Client: The target is Protein LURP-one-related 7 from Arabidopsis thaliana: MADSETPYHPDPEDLRRIPVDLFASKKLPGLSSGDLGFADSSEHLVFILRKSSSSLKSLLDSSGVPLFSISRLHNGVWELHKGDVEKRKDLVLTVKRTSKRFSKTESEVSFAGESSENLVIKGVPFQKSCTIYSQDSIVAQTSLMYKLRQIYVGRSKFRLTIFPGSIDHSLVVAMVAIFLQG

The starting nanobody is: ELQLVESGGGLVQAGGSLTVSCAASGFTFDDYAMGWSRQAPGKERELVAGITSGGSTYYADTVKGRFTISRDNAKNTLYLQMNSLKPEDTAMYYCAADEYFDSSGWEFDYWGQGTQVTVSG

Predicted complex (target, then binder):
């Protein structure tokens, strides 16, 4: 490692405390037609959302390896399972709408097992507006990639900012994908 | 090829009601977010209402409480029920579709030719 005392080498734990931005788009290098990609600021794919049917989708890593399957039940409840759509394993979480008032929607995320902490998602799905709360703390938040009606539009559909915390980024992306579809 | 065909426009008196419809074909309707935009003469196009594939709705402040968007996935049809119509609601109403949630509410990928709604009085 450097024997010099460079102040530019941040502590590894400090790197975990920096928010991470992911940019959602259908038009990214290496992305297959029909997929939605989540990329870093350099347009490198991090996650891929792939549709199998209107009620069944896969969240993949950048190499195309299935991480989770996302399924919508007929009553509007969403389930997230580990693994591929064809060999789904353990249930990880469910997402259920708890409130809808005009355009504003609230949903509750319940983790499988003995987890005591539910999350709340609030926003306006049609407007790609989504904020995930853990009690009083914000876990993640979407923002539109600018644009008041200026001609500079359209590379990414929205930005997802994931704040430092203990929740896996792939779970955050899955929860956002679920909320914005419903 | 994707097609959106609006119908149901017409002349209605202020305070009246009207439903416009949009028949969709050439795609898996359930997978698309749908919307209604309108453009009055001399004005910019305005997003009026939207509905996600999962049924969540959006309304512009100018129509909130008076208009209702809905979809019938079995018939591949989008509806806009317009109540308590005002002369300011006079416009060409366009059906629009956007695949998935990946498009912004700024630009829909697909548009119909529109249906005229005229509110008199």

Consultant: Every structure and outcome here comes from comparing computed models, and nothing is measured.

Client: For the first step, numbering sequentially along each chain, how does the nanobody with E99S+F101W+W106Y+E107D bind compared with the start?

Consultant: It is predicted to bind more tightly and becomes the baseline. The start has no reliable placement, but now the CDR3 loop docks. W101 lies against target L36, L49, K51, K57 and Q181, and D107 hydrogen-bonds to target R155 and S156. S99 only grazes target K26, and Y106 makes no lasting contact. No single swap can take the credit.

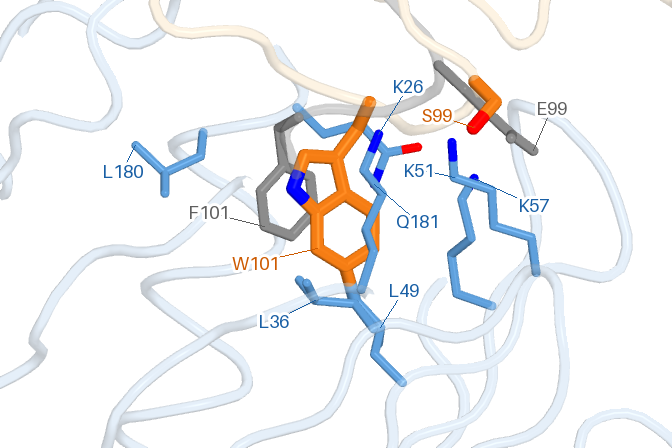
F101W+E99S near target K26, L36, L49 and Q181, with old side chains gray, new ones orange and target residues blue. Dashes in these pictures mark polar contacts in a single prediction; the text counts only contacts that most of the models share.

Client: Is binding lost with D109Y?

Consultant: Yes, predicted binding declines, so D109 stays. This CDR3 aspartate forms a salt bridge with target K26. Tyrosine instead hydrogen-bonds to target K27 and R155, and the binder shifts. The new contacts probably fail to repay the lost charge pair.

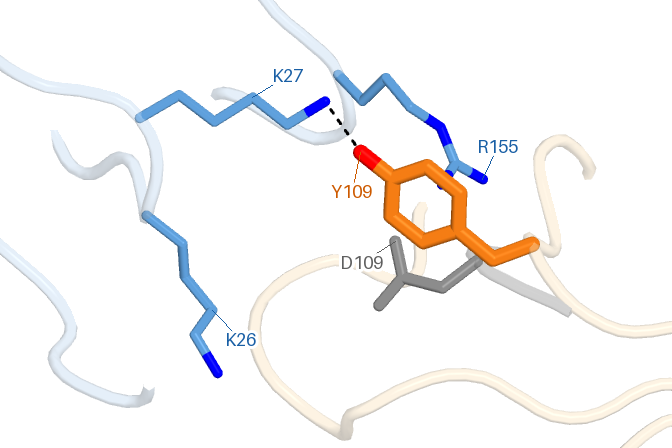
D109Y with target K26, K27 and R155.

Client: Is binding impaired by D102G+S103E?

Consultant: No, it's preserved in the model, and the baseline stands. Both old CDR3 residues only brush the target. The G102 backbone now hydrogen-bonds to target K128, and E103 forms salt bridges with target K26 and K128. Exposed charge pairs compete with water, which may explain the lack of gain.

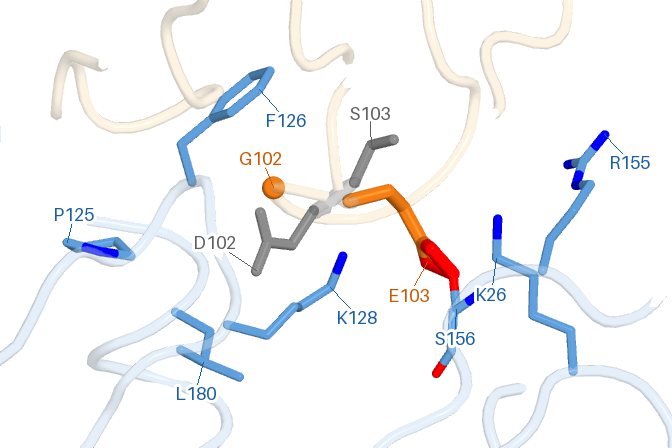
D102G+S103E with target K26, K128 and S156.

Client: Does W101F make this binder stickier?

Consultant: No, it is predicted to be about equally sticky, so W101 stays. Phenylalanine keeps target L36, L49 and Q181 while trading K51 and K57 for K128 and L180. Either aromatic ring seems able to cover this leucine-rich patch.

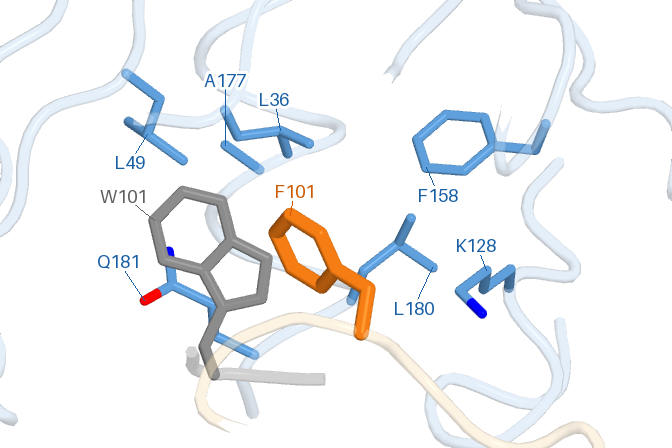
W101F with target L36, L49, K128 and L180, the old binder overlaid on the new pose.

Client: Which direction does affinity move with Y100W+S104Y+G105S?

Consultant: Upward, by prediction, and all three swaps enter the baseline. Y100 rests on target K26 and S156, whereas the larger W100 spans target K26, L36, L49, R50 and K51 and hydrogen-bonds to the G34 backbone. Its broad ring plausibly suits leucines and the carbon stems of basic residues. Position 104 goes from glancing contacts to packing against target L144 and M145, while S105 has no stable partner. Their separate shares are unknown.

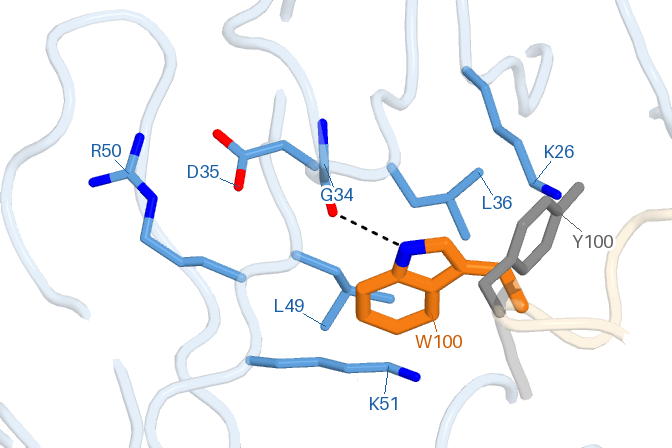
Y100W with target K26, G34, L36, L49 and K51.

Client: How does the W101F+S103E variant compare with that baseline?

Consultant: It is predicted to bind far more weakly and is dropped. F101 keeps the tryptophan's contacts, while position 103 exchanges a backbone hydrogen bond to target K128 for salt bridges with target R149 and K157. Binder W100 and D102 both lose target K26. That may contribute, though the contacts don't clearly explain so large a fall.

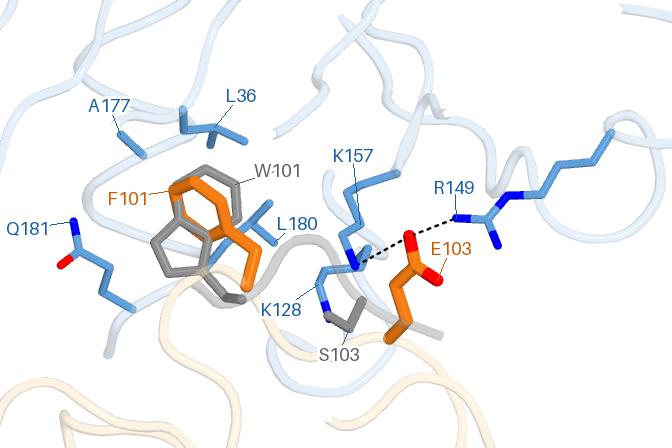
W101F+S103E with target L36, K128, R149 and K157.

Client: Is binding lost with Y58V?

Consultant: Yes, predicted binding declines sharply, so Y58 stays. This CDR2 tyrosine lies against target F126 and Q127, and with valine the model cannot place the binder reliably. A short branched side chain probably cannot replace the ring's broad contact.

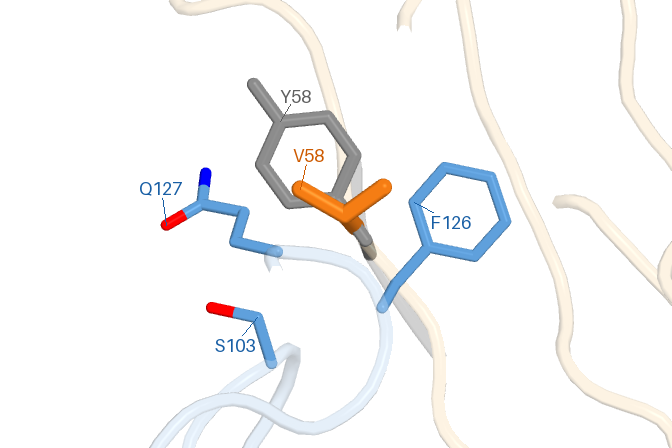
Y58V with target S103, F126 and Q127.

Client: Is binding impaired by Y104L?

Consultant: No, modelled binding is preserved, and the baseline keeps Y104. Leucine gives up the packing on target L144 and M145 and the hydrogen bond to the M145 backbone, merely skimming target K128, L144 and K157. Those tyrosine contacts appear dispensable.

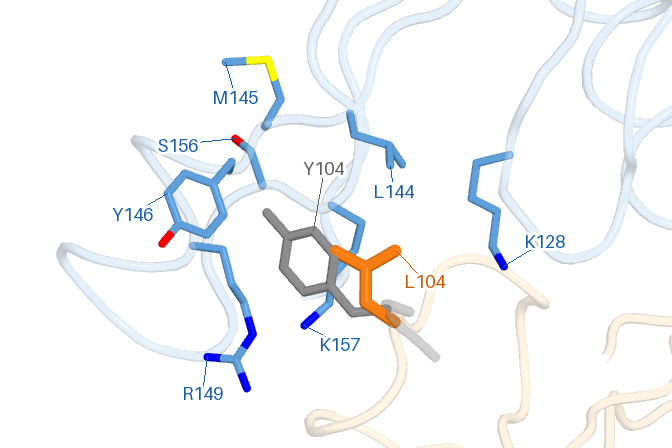
Y104L with target K128, L144, M145 and K157.

Client: Does S53E+W101F make the binder stickier?

Consultant: Yes, stickier in the prediction, and both swaps carry forward. In CDR2, S53 hydrogen-bonds to target R72 and Q181, whereas E53 simply rests against Q181. F101 covers the same hydrophobic patch as tryptophan but loses its backbone bond to target K128. These contacts don't explain the gain.

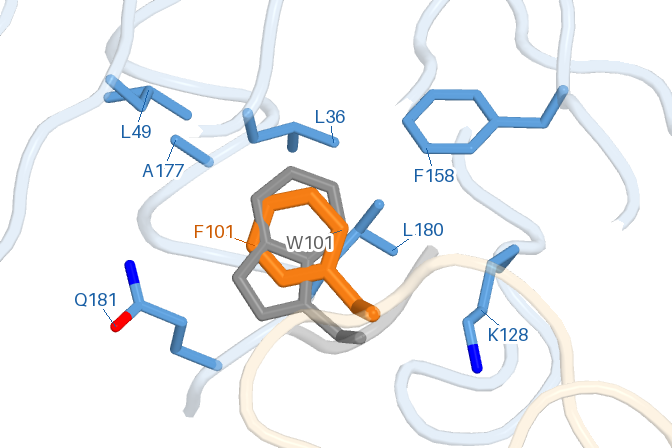
W101F with target L36, L49, F158, A177 and L180.

Client: Which way does affinity move with T57D+W100Q+Y104S+D107Y?

Consultant: Computed affinity stays put, as does the baseline. D57 in CDR2 adds a salt bridge with target K100. Q100 loses most of the tryptophan's packing but hydrogen-bonds to the target backbone at G34 and L36. S104 settles against target K147, and Y107 packs against target Y152 while giving up a salt bridge with target R155. Gains and losses may cancel.

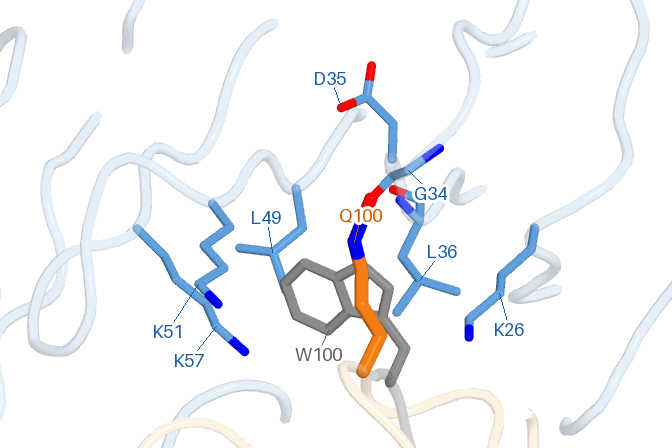
W100Q with target K26, G34, L36 and L49.

Client: How does the S56Q+W100D+D102S variant bind compared with the baseline?

Consultant: It is predicted to bind about as well and isn't kept. The binder shifts, with D100 leaving the leucine patch for target S25, K26 and K27 and a salt bridge to target K157. Q56 in CDR2 trades hydrogen bonds with target R97 and G182 for one with target K100. Position 102 moves from target K26 to K128 and K157. This more polar arrangement apparently makes up for the lost packing.

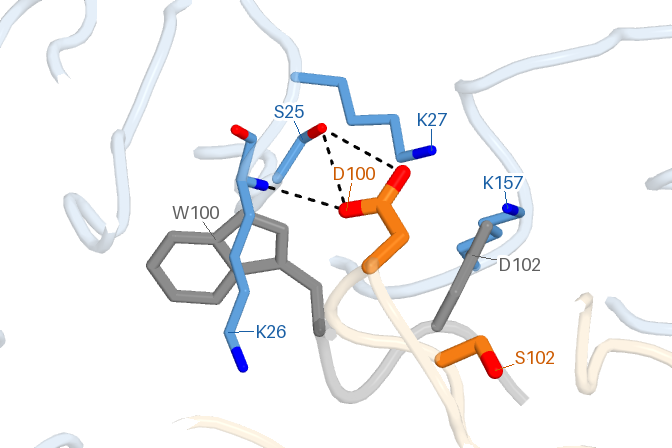
W100D+D102S with target S25, K26, K27 and K157, the old binder overlaid on the new pose.

Client: Is binding lost with S99Y+D102G+S103E+Y106G?

Consultant: No, the model predicts a gain, making this the baseline. Y99 keeps the backbone bond to target K51 and adds packing there and on target G34. G102 leaves target K26 for a backbone bond to K128, E103 rests on target S156, and position 106 still has no regular partner. Binder E53 also gains a salt bridge with target K57. F101 and E103 now coexist, so their earlier setback seems to depend on context, perhaps eased here by the flexible glycines.

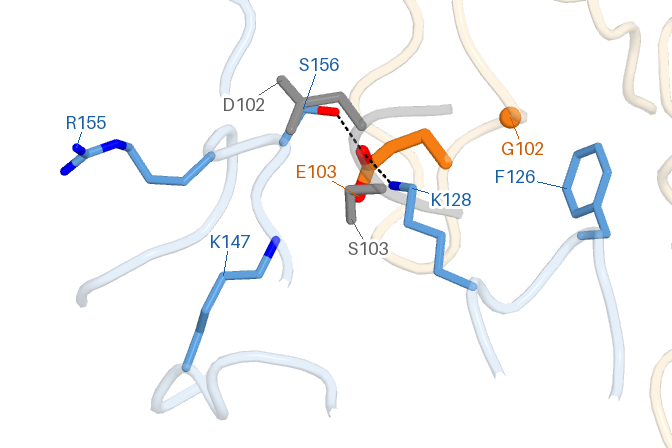
D102G+S103E with target F126, K128 and S156, the old binder overlaid on the new pose.

Client: Is binding impaired by G35A+Y99Q?

Consultant: Not at all; it's predicted to be enhanced, and both swaps join the baseline. In CDR1, alanine's methyl group reaches target F126, where glycine has no stable contact. Q99 sheds the tyrosine's packing but keeps the backbone bond to target K51. Binder E53 and W100 also gain packing on target R72 and K57, respectively. Either swap could be responsible.

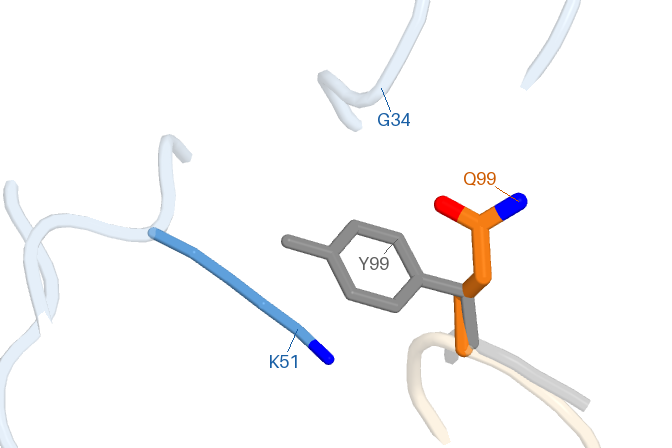
Y99Q with target G34 and K51.

Client: Does K64R make the binder stickier?

Consultant: No, about equally sticky in the model, so the baseline holds. The framework lysine has no consistent partner, while arginine lies against target F102. Its flat charged group can suit an aromatic ring, but that seems insufficient here.

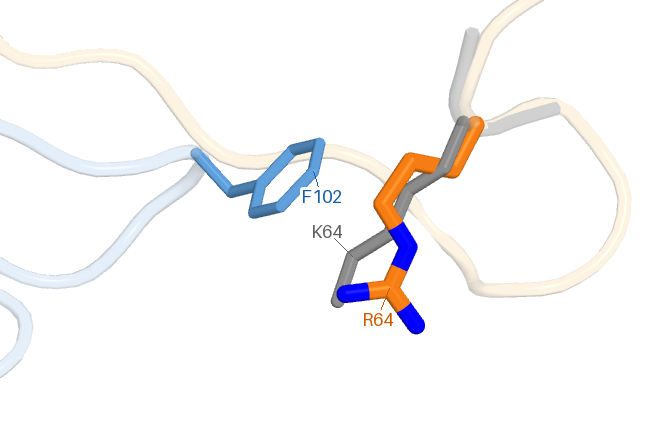
K64R with target F102.

Client: Which direction does affinity move with F27R+D30Y?

Consultant: Nowhere, by prediction, and neither CDR1 swap is kept. Position 27 makes no sustained contact either way. Y30 turns a light touch on target S54 into packing and a hydrogen bond, but binder T28 loses that serine and binder T52 loses target P125 and F126, possibly offsetting it.

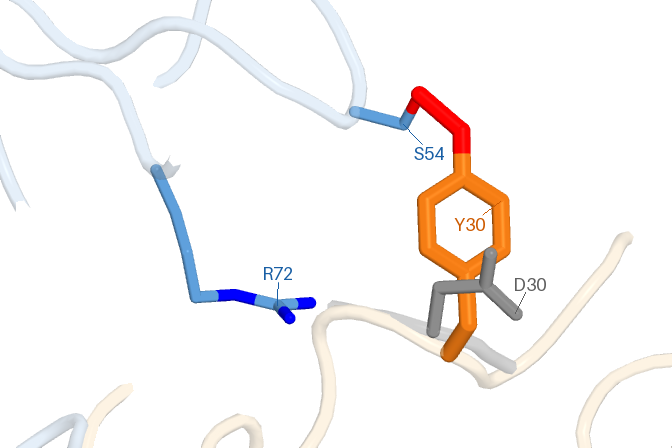
D30Y with target S54 and R72.

Client: How does the F27R+A35G variant compare?

Consultant: It is expected to bind much as the baseline does, so nothing changes. R27 again finds no partner, and glycine gives up the contact with target F126. That suggests the A35 methyl is not essential, although this step doesn't isolate it.

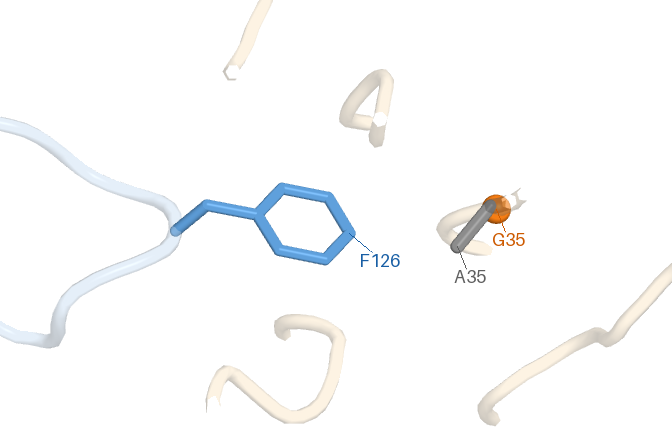
A35G with target F126.

Client: Is binding lost with F27R+A35S+Y104W?

Consultant: No, predicted binding is preserved, and the baseline stays. R27 remains unengaged, and S35 only grazes target F126. Where Y104 lies against target Q127 and L144, W104 meets target L144, K147 and I151. Any benefit from the larger ring may be balanced by lost packing in CDR1 and CDR2.

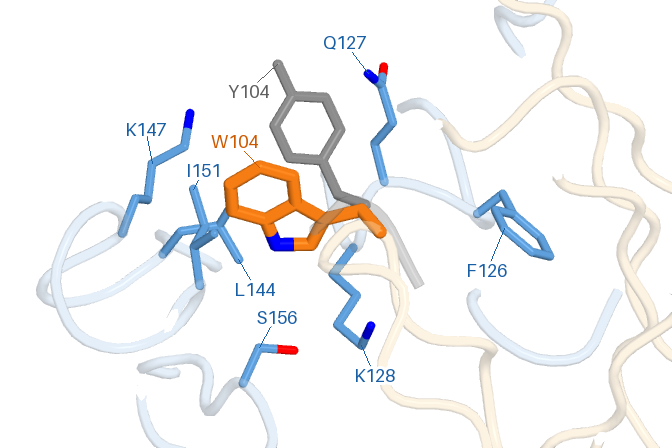
Y104W with target Q127, L144, K147 and I151.

Client: Is binding impaired by K64R+Y104W?

Consultant: Not at all; predicted binding is enhanced, and both swaps are kept. R64 again reaches target F102. W104 leaves the tyrosine's site for target A24, K26, L36, K128, S156, K157 and F158, where hydrophobic groups and lysines plausibly suit an indole ring. K64R alone changes little, which points to a role for W104. Yet that tryptophan sits elsewhere and brings no net gain in the previous step, so its value seems to depend on the accompanying swaps.

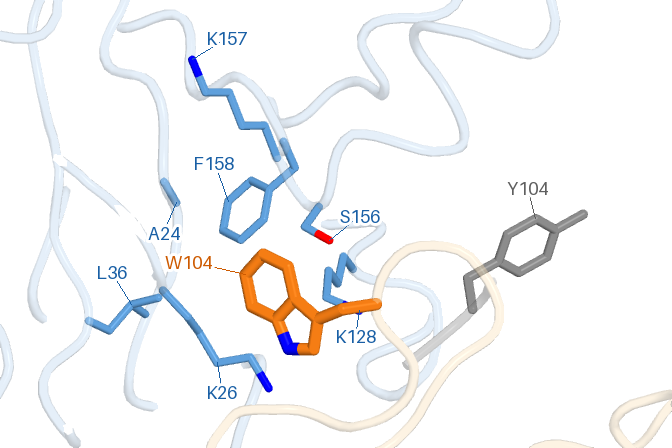
Y104W with target A24, K26, L36, K128 and F158, the old binder overlaid on the new pose.

Client: Which design is best overall?

Consultant: That last one, with a confidently modelled interface and far better predicted binding than the start: ELQLVESGGGLVQAGGSLTVSCAASGFTFDDYAMAWSRQAPGKERELVAGITEGGSTYYADTVRGRFTISRDNAKNTLYLQMNSLKPEDTAMYYCAADQWFGEWSGDFDYWGQGTQVTVSG

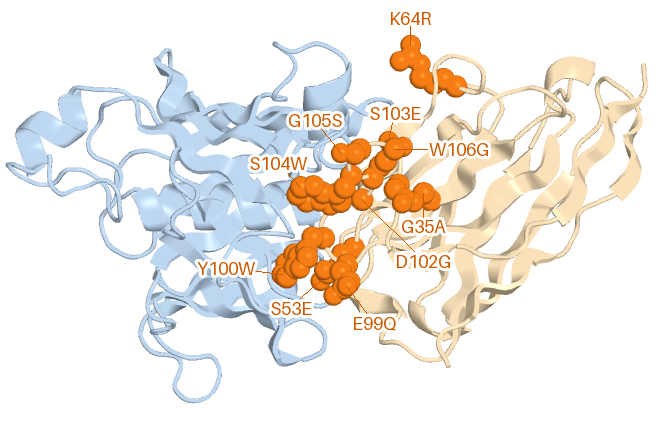
The final complex, with the target pale blue, the binder pale orange and side chains that differ from the start as orange spheres.

Client: What does this target want from a binder?

Consultant: The predictions favor CDR3 aromatics over the lysine-rimmed hydrophobic patch around target L36, L49, F158 and L180. That means tryptophan at binder position 100, phenylalanine or tryptophan at 101, and tryptophan at 104 when it can reach the patch, although polar residues at 100 are tolerated alongside other swaps.

The clearest single-swap evidence favors an aromatic at binder position 58, against target F126 and Q127, and an acid at 109, paired with target K26. In the final model, binder D98 shares that lysine, binder E53 pairs with target K57 and R72, and small CDR2 residues hydrogen-bond to target Q181 and G182.

The predictions argue against shrinking binder Y58 to valine, replacing D109 with tyrosine, or combining F101 with E103 without the other loop changes. Extra surface salt bridges or CDR1 contacts often bring no computed gain, so each swap needs judging alongside its neighbors.